# A nanobody against Sphingobium S-adenosyl-L-homocysteine hydrolase

Target sequence, possibly a single domain of the enzyme: MKIRGVLAAAAVTMSLAGMSSQAIAATCWAQNAVEAAQVRGFETMLMVATLRCQIKGVDLSGDYNAFVRSKRAVLTGVNDELRAKFVGQGLKGNAALDAYDRFVTSIANSYGSGIGAPSCGEFKTILDGANAAPASRSALLALALEVGSDPVRQSDRCAGARIALAN

Starting nanobody (VHH): QVQLVESGGGSVQAGGSLRLSCAASGVIFGILSMGWFRQAPGKQREFVAAIIFSDGATYYADSVKGRFTITRDNAKNTMYLQMDSLKPEDTAVYYCNAKRMDEDGELYNYWGQGTQVTVSS

Predicted starting complex, target first:
Amino acid sequence: MKIRGVLAAAAVTMSLAGMSSQAIAATCWAQNAVEAAQVRGFETMLMVATLRCQIKGVDLSGDYNAFVRSKRAVLTGVNDELRAKFVGQGLKGNAALDAYDRFVTSIANSYGSGIGAPSCGEFKTILDGANAAPASRSALLALALEVGSDPVRQSDRCAGARIALAN
Amino acid sequence: QVQLVESGGGSVQAGGSLRLSCAASGVIFGILSMGWFRQAPGKQREFVAAIIFSDGATYYADSVKGRFTITRDNAKNTMYLQMDSLKPEDTAVYYCNAKRMDEDGELYNYWGQGTQVTVSS
Repeated sequence: MKIRGVLAAAAVTMSLAGMSSQAIAATCWAQNAVEAAQVRGFETMLMVATLRCQIKGVDLSGDYNAFVRSKRAVLTGVNDELRAKFVGQGLKGNAALDAYDRFVTSIANSYGSGIGAPSCGEFKTILDGANAAPASRSALLALALEVGSDPVRQSDRCAGARIALAN
Repeated sequence: QVQLVESGGGSVQAGGSLRLSCAASGVIFGILSMGWFRQAPGKQREFVAAIIFSDGATYYADSVKGRFTITRDNAKNTMYLQMDSLKPEDTAVYYCNAKRMDEDGELYNYWGQGTQVTVSS
């Protein structure tokens, strides 16, 4: 389906008006959507790292494409769950797709700085592990958590989805 | 398919300047980055400069930092390489590159035909 990962540097319209917003019933992130975002963030981290390593003369696009191909059913399901989160907010059609695209773009931009990024050798190791992992949601989620993919703020999560990890 | 058309190469004396252009056409939706590589006779192709489309970040090889500037005209999907203070060591064929993500999420490289830059002492 239409996954247009055009990484336009969209000026984020500040959602400061949301500070006064009433609780819209489906605005918090349920656990399944948080997990979908964590896996999507992992896929996006791999994509951005592949682009950055090519700049340094290390082209891992073939390995990245192998990962996408071998995990396609899982990644499609994860992306569908993530898009469904935005439909659940009452967005319809293009508005829901636009919100999803802005969310994924924000993840890509967070990795684009390169600060704290693994070396291309370290990235190759991560990508090899991703390719070797089972094609399952739980395996990709474990990898996502291992690399710290956690794009949904704790404060944005529904109460049951806030992790009791030592904070 | 992405087509990349390079222009602006030529000959210049050391200390001079050139400006390379690369225009992207065809299926330009999904381009994530554009950049320049160069290949001197008998040497491997090497990275020169790149610009990331999402945030405009630029990267340069150490050998060209401070002398070369990569810029992008967002409206025309055209990338430029301003090359100042040119040295004979900059003599090479310069290749434009674009990395595009297709609708299935796969990444592909596209290359121009190359443009010759010759810097005489």

Residues are numbered sequentially along each chain, not by an antibody scheme. All structures and binding outcomes here were predicted computationally, and none was measured in an experiment.

The site lay on target helices. Target M47, T50, L51, I55 and Y64 offered a largely nonpolar surface, bordered by polar residues, including R52, Q54, N65, R69 and R72, and by a stretch from A108 to S113. In the starting model, binder F47, A50 and Y59 met target I55, while CDR3 reached from target Q54 to R72. Each variant was built on the best design so far, called the parent, and compared with it.

## CDR1 and the CDR2 loop

S54A, in CDR2, ranked lower than the starting design. The serine had only grazed target N109, and the alanine variant could not be placed confidently on the target. So slight a contact did not explain the loss.

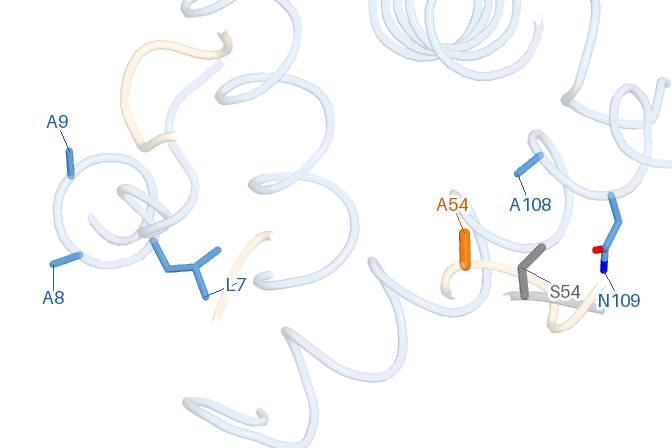
Binder S54A near target A108 and N109, with the old side chain in gray, the new one in orange and target residues in blue. Here and below, any dashes link polar atoms that lie close in one sampled model; some don't hold up in repeat predictions, and the text doesn't count them.

L32F, in CDR1, was predicted to be deleterious. The leucine had rested against target M47 and L51, whereas phenylalanine left the binding mode uncertain. Both are hydrophobic, so the ring's size or shape may have been the problem.

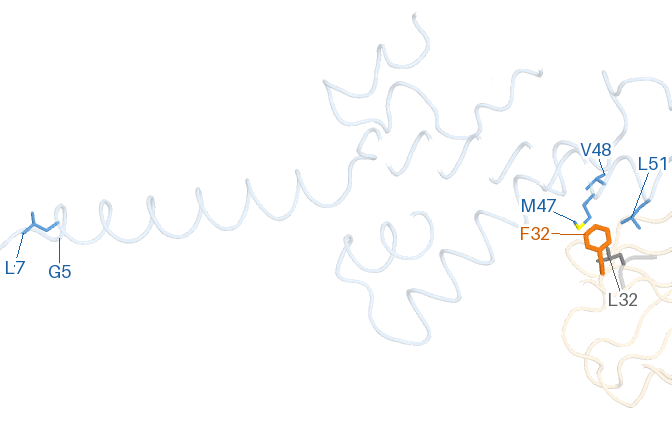
Binder L32F with target M47, V48 and L51.

D55A, in CDR2, was expected to enhance affinity and became the parent. The aspartate had brushed target N109 and G112, and alanine kept only a faint contact with that asparagine. Binder Y59 also lost its hydrogen bond and packing with target R52, so new contacts did not account for the gain. Removing a charge with no salt-bridge partner on the target may have helped.

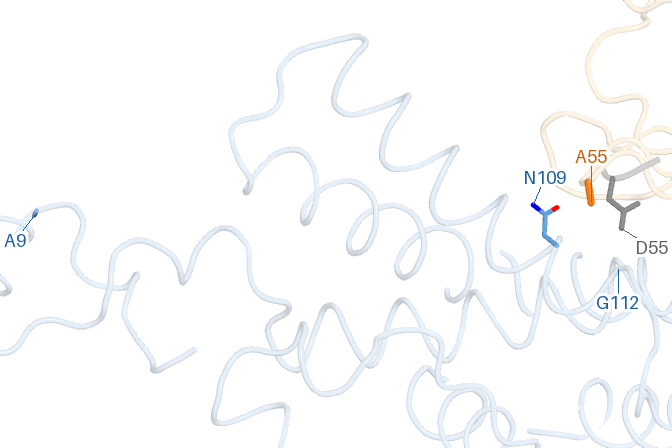
Binder D55A beside target N109 and G112.

With A55H, the modelled interface deteriorated. Alanine's light touch on target N109 gave way to a complex with no reliable placement. Taken with the aspartate result, this suggested that the position suited a small, uncharged side chain.

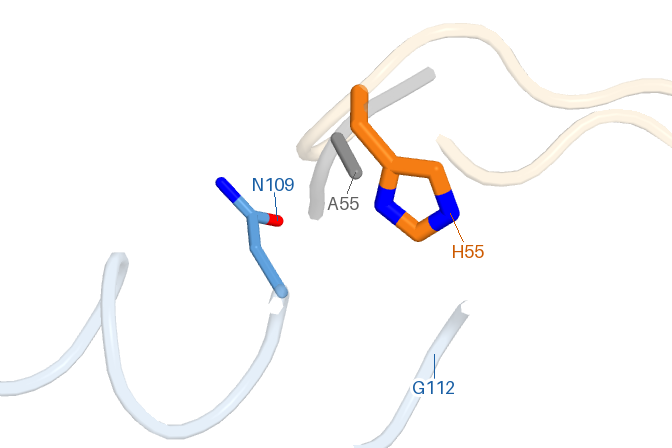
Binder A55H beside target N109 and G112.

## CDR3 and the CDR2 strand

N109Y, in CDR3, ranked far lower. The binder's asparagine had hydrogen-bonded to target Q54, and the tyrosine variant had no dependable binding mode. A long aromatic side chain probably could not fit where the compact amide had reached its partner.

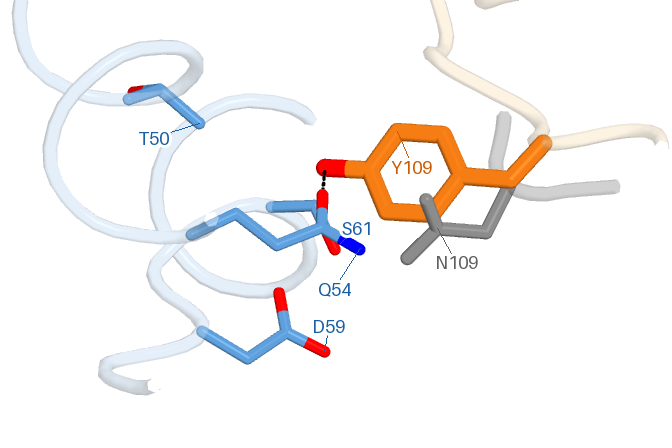
Binder N109Y with target T50, Q54, D59 and S61.

Together, the CDR3 mutations K99P, G105P and L107I were expected to reduce affinity sharply. Binder K99 had packed against target L51 and Q54, with hydrogen bonds to Q54 and S61 and a salt bridge to D59. Binder G105 had skimmed target Y64 and V68, while L107 lay against target M47, T50 and Y64 and bonded through its backbone to N65. No convincing complex emerged. Prolines restrict the backbone and isoleucine branches close to it, so any of these changes could have distorted the loop.

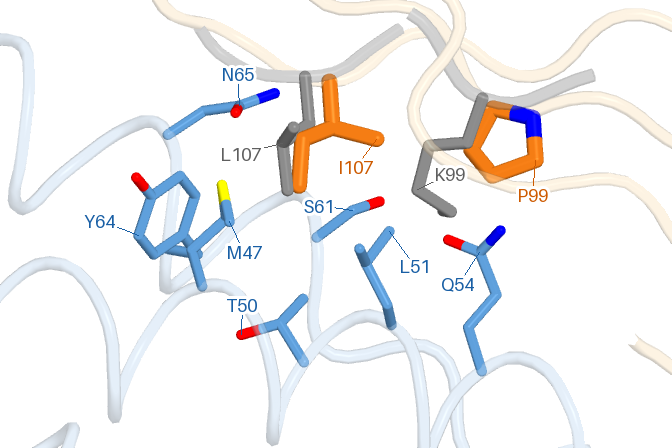
Binder L107I and K99P with target M47, T50, L51, Q54, Y64 and N65.

D104S, also in CDR3, was predicted to be neutral, and the parent was retained. Serine gave up the aspartate's packing against target R72 but preserved the backbone hydrogen bond to it, while binder S54 settled against target A108. The acidic side chain appeared dispensable, consistent with a bond made by the main chain.

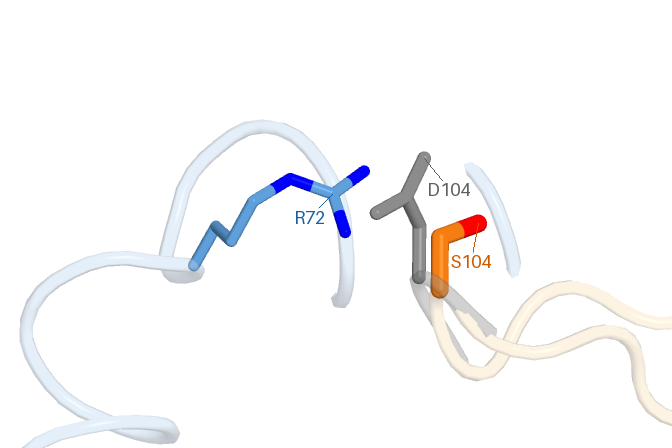
Binder D104S beside target R72.

The modelled interface deteriorated badly with Y59L, in CDR2. Tyrosine had lain against target I55 and hydrogen-bonded to the backbone of target G112, but with leucine the nanobody's position became uncertain. Leucine has neither the ring nor the hydroxyl, and either could have mattered.

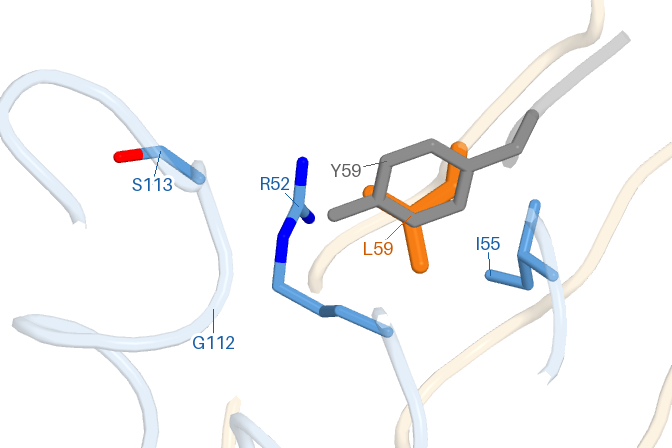
Binder Y59L with target R52, I55, G112 and S113.

L107V was predicted to be strongly deleterious. Leucine had occupied the surface formed by target M47, T50 and Y64, its backbone bonded to N65, and the valine variant yielded no trustworthy complex. Valine may have been too short, or its branching may have disturbed the loop. The latter would also fit the earlier variant containing L107I, although that mutation was never isolated.

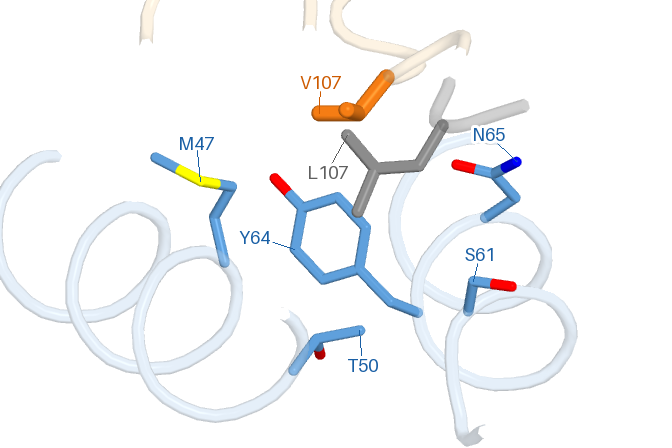
Binder L107V with target M47, T50, Y64 and N65.

## Around target L51 and A108

S54A, now on the D55A parent, ranked far higher and was carried forward. Serine had only skirted target A108 and N109, whereas alanine packed against A108, and binder Y59 regained its packing on target R52. A methyl group plausibly suited this small nonpolar contact. The same mutation had ranked lower beside binder D55, so its value evidently depended on its neighbour.

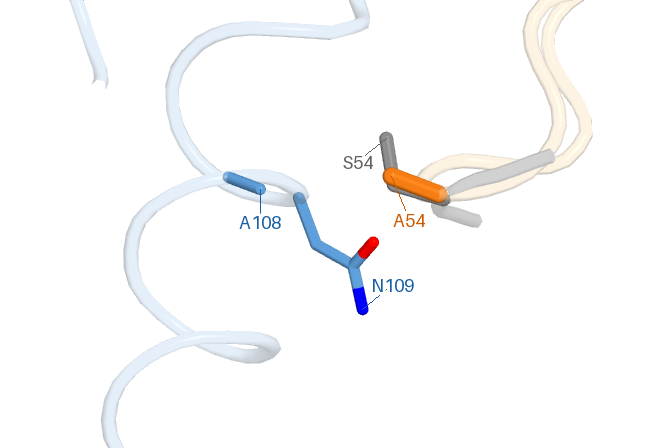
Binder S54A with target A108 and N109.

K99R left predicted affinity about unchanged and was not kept. Arginine preserved the packing against target L51 and Q54, but traded lysine's bonds to target Q54, S61 and D59 for a hydrogen bond to the L51 backbone. Binder L107 also gained contact with target L51. Lysine's particular polar network therefore seemed replaceable.

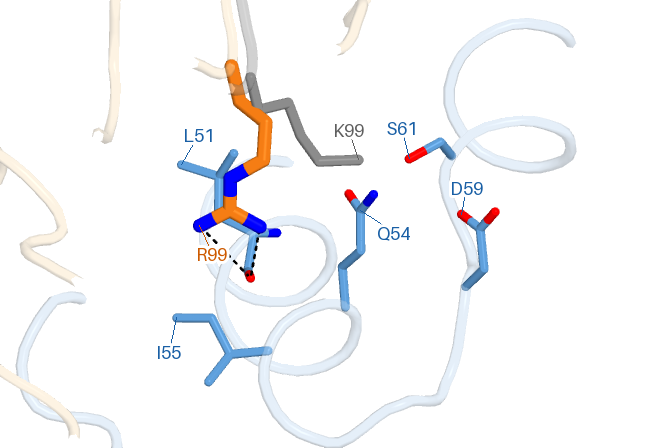
Binder K99R with target L51, Q54, D59 and S61.

The pair L32Q and M101Q was predicted to be beneficial and formed the next parent. Binder Q32 packed against target M47 and L51 as leucine had, showing that a flexible polar side chain could serve there. In CDR3, M101 had made only glancing contact with target M47 and Y64, whereas Q101 hydrogen-bonded to Y64. Binder D104 and L107 also added packing against target R72 and L51, respectively. The new hydrogen bond was a plausible contributor, but neither mutation was tested alone.

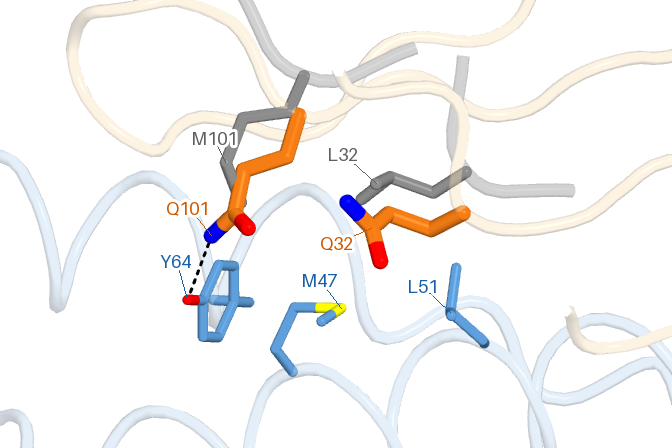
Binder L32Q and M101Q with target M47, L51 and Y64.

Combining A54S and A57Q in CDR2 was expected to reduce affinity. Serine still packed against target A108, and glutamine lay against target S113, where alanine had hardly reached G112 and S113. Farther away, binder D104 lost its backbone hydrogen bond to target R72. The local contacts offered no clear explanation. Restoring serine may have undone the earlier gain, but a cost from A57Q could not be excluded.

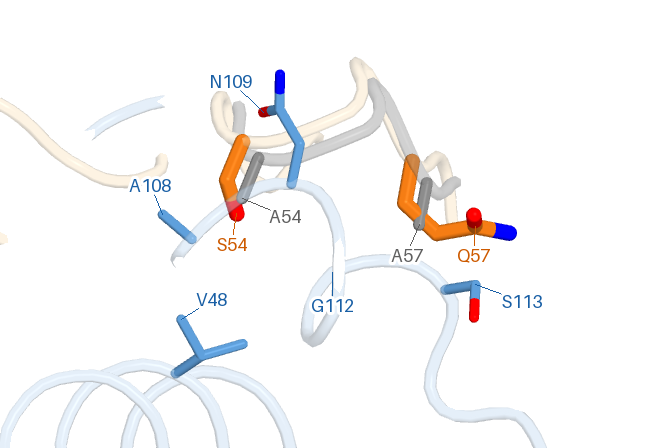
Binder A54S and A57Q with target A108, N109, G112 and S113.

The modelled interface improved with I52L, K99V and N109T, which became the parent. In CDR2, I52 had contacted target L51, R52 and I55, while leucine met L51 and G112. Binder V99 kept lysine's packing on target L51 but not on Q54, and T109 preserved the hydrogen bond to target Q54. Binder D104 again lost its backbone bond to target R72, suggesting that this bond was not essential. Compact side chains may have fitted better around target L51 and Q54, though the gain belonged to the combination.

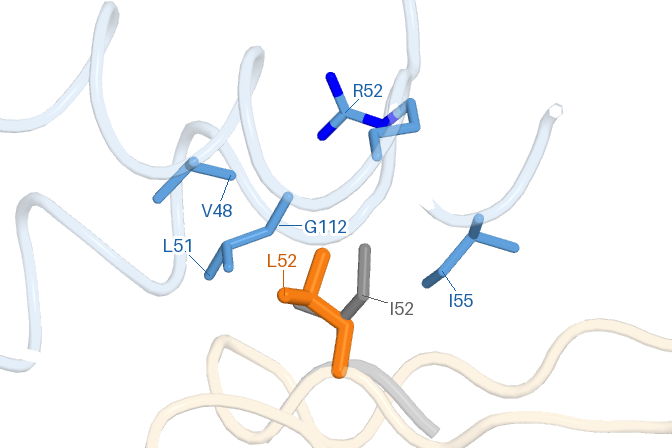
Binder I52L with target L51, R52, I55 and G112.

Q101F ranked far lower. Phenylalanine exchanged the hydrogen bond to target Y64 for packing against M47, L51 and Y64. Binder L52 gained target I55 and binder L107 gained target S61, but binder Q32, L52 and E106 lost their packing on target L51, G112 and N65, respectively. Since methionine had been tolerated without the hydrogen bond, the rigid ring may also have displaced neighbouring contacts.

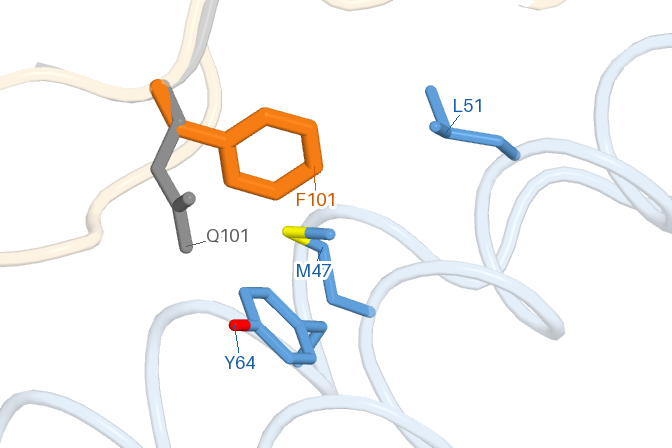
Binder Q101F with target M47, L51 and Y64.

## The interface as a whole

The best design carried L32Q, I52L, S54A, D55A, K99V, M101Q and N109T. It ranked far higher than the start, and its interface was modelled with confidence.

Final sequence: QVQLVESGGGSVQAGGSLRLSCAASGVIFGIQSMGWFRQAPGKQREFVAAILFAAGATYYADSVKGRFTITRDNAKNTMYLQMDSLKPEDTAVYYCNAVRQDEDGELYTYWGQGTQVTVSS

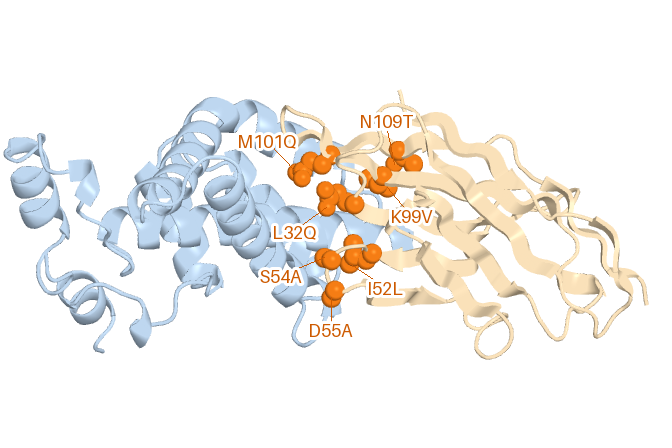
The final complex, with the target in pale blue, the binder in pale orange and side chains that differ from the start as orange spheres.

The predictions favored keeping binder L107 against target M47, T50, L51 and Y64, and binder Y59 against target R52 and I55. Substituting either was strongly deleterious in the models. Binder F47 and A50 also covered target I55, and binder E106 formed salt bridges with target R69 and R72, but these positions were never varied.

Around that core, the models favored alanines at binder 54 and 55, facing target A108, N109 and G112, with A54 helpful only once D55 had been replaced. They also favored glutamine at binder 101 for target Y64 and a compact hydrogen-bonding residue at binder 109 for target Q54. Binder Q32, L52 and V99 covered target L51, although each arrived with other mutations. Charge appeared optional at binder 99 and 104.

The predictions argued against the aromatic replacements tried at binder 32, 55, 101 and 109, against valine at 107 and, less conclusively, against prolines in CDR3. Overall, they favored modest side chains and well-placed hydrogen bonds over added bulk.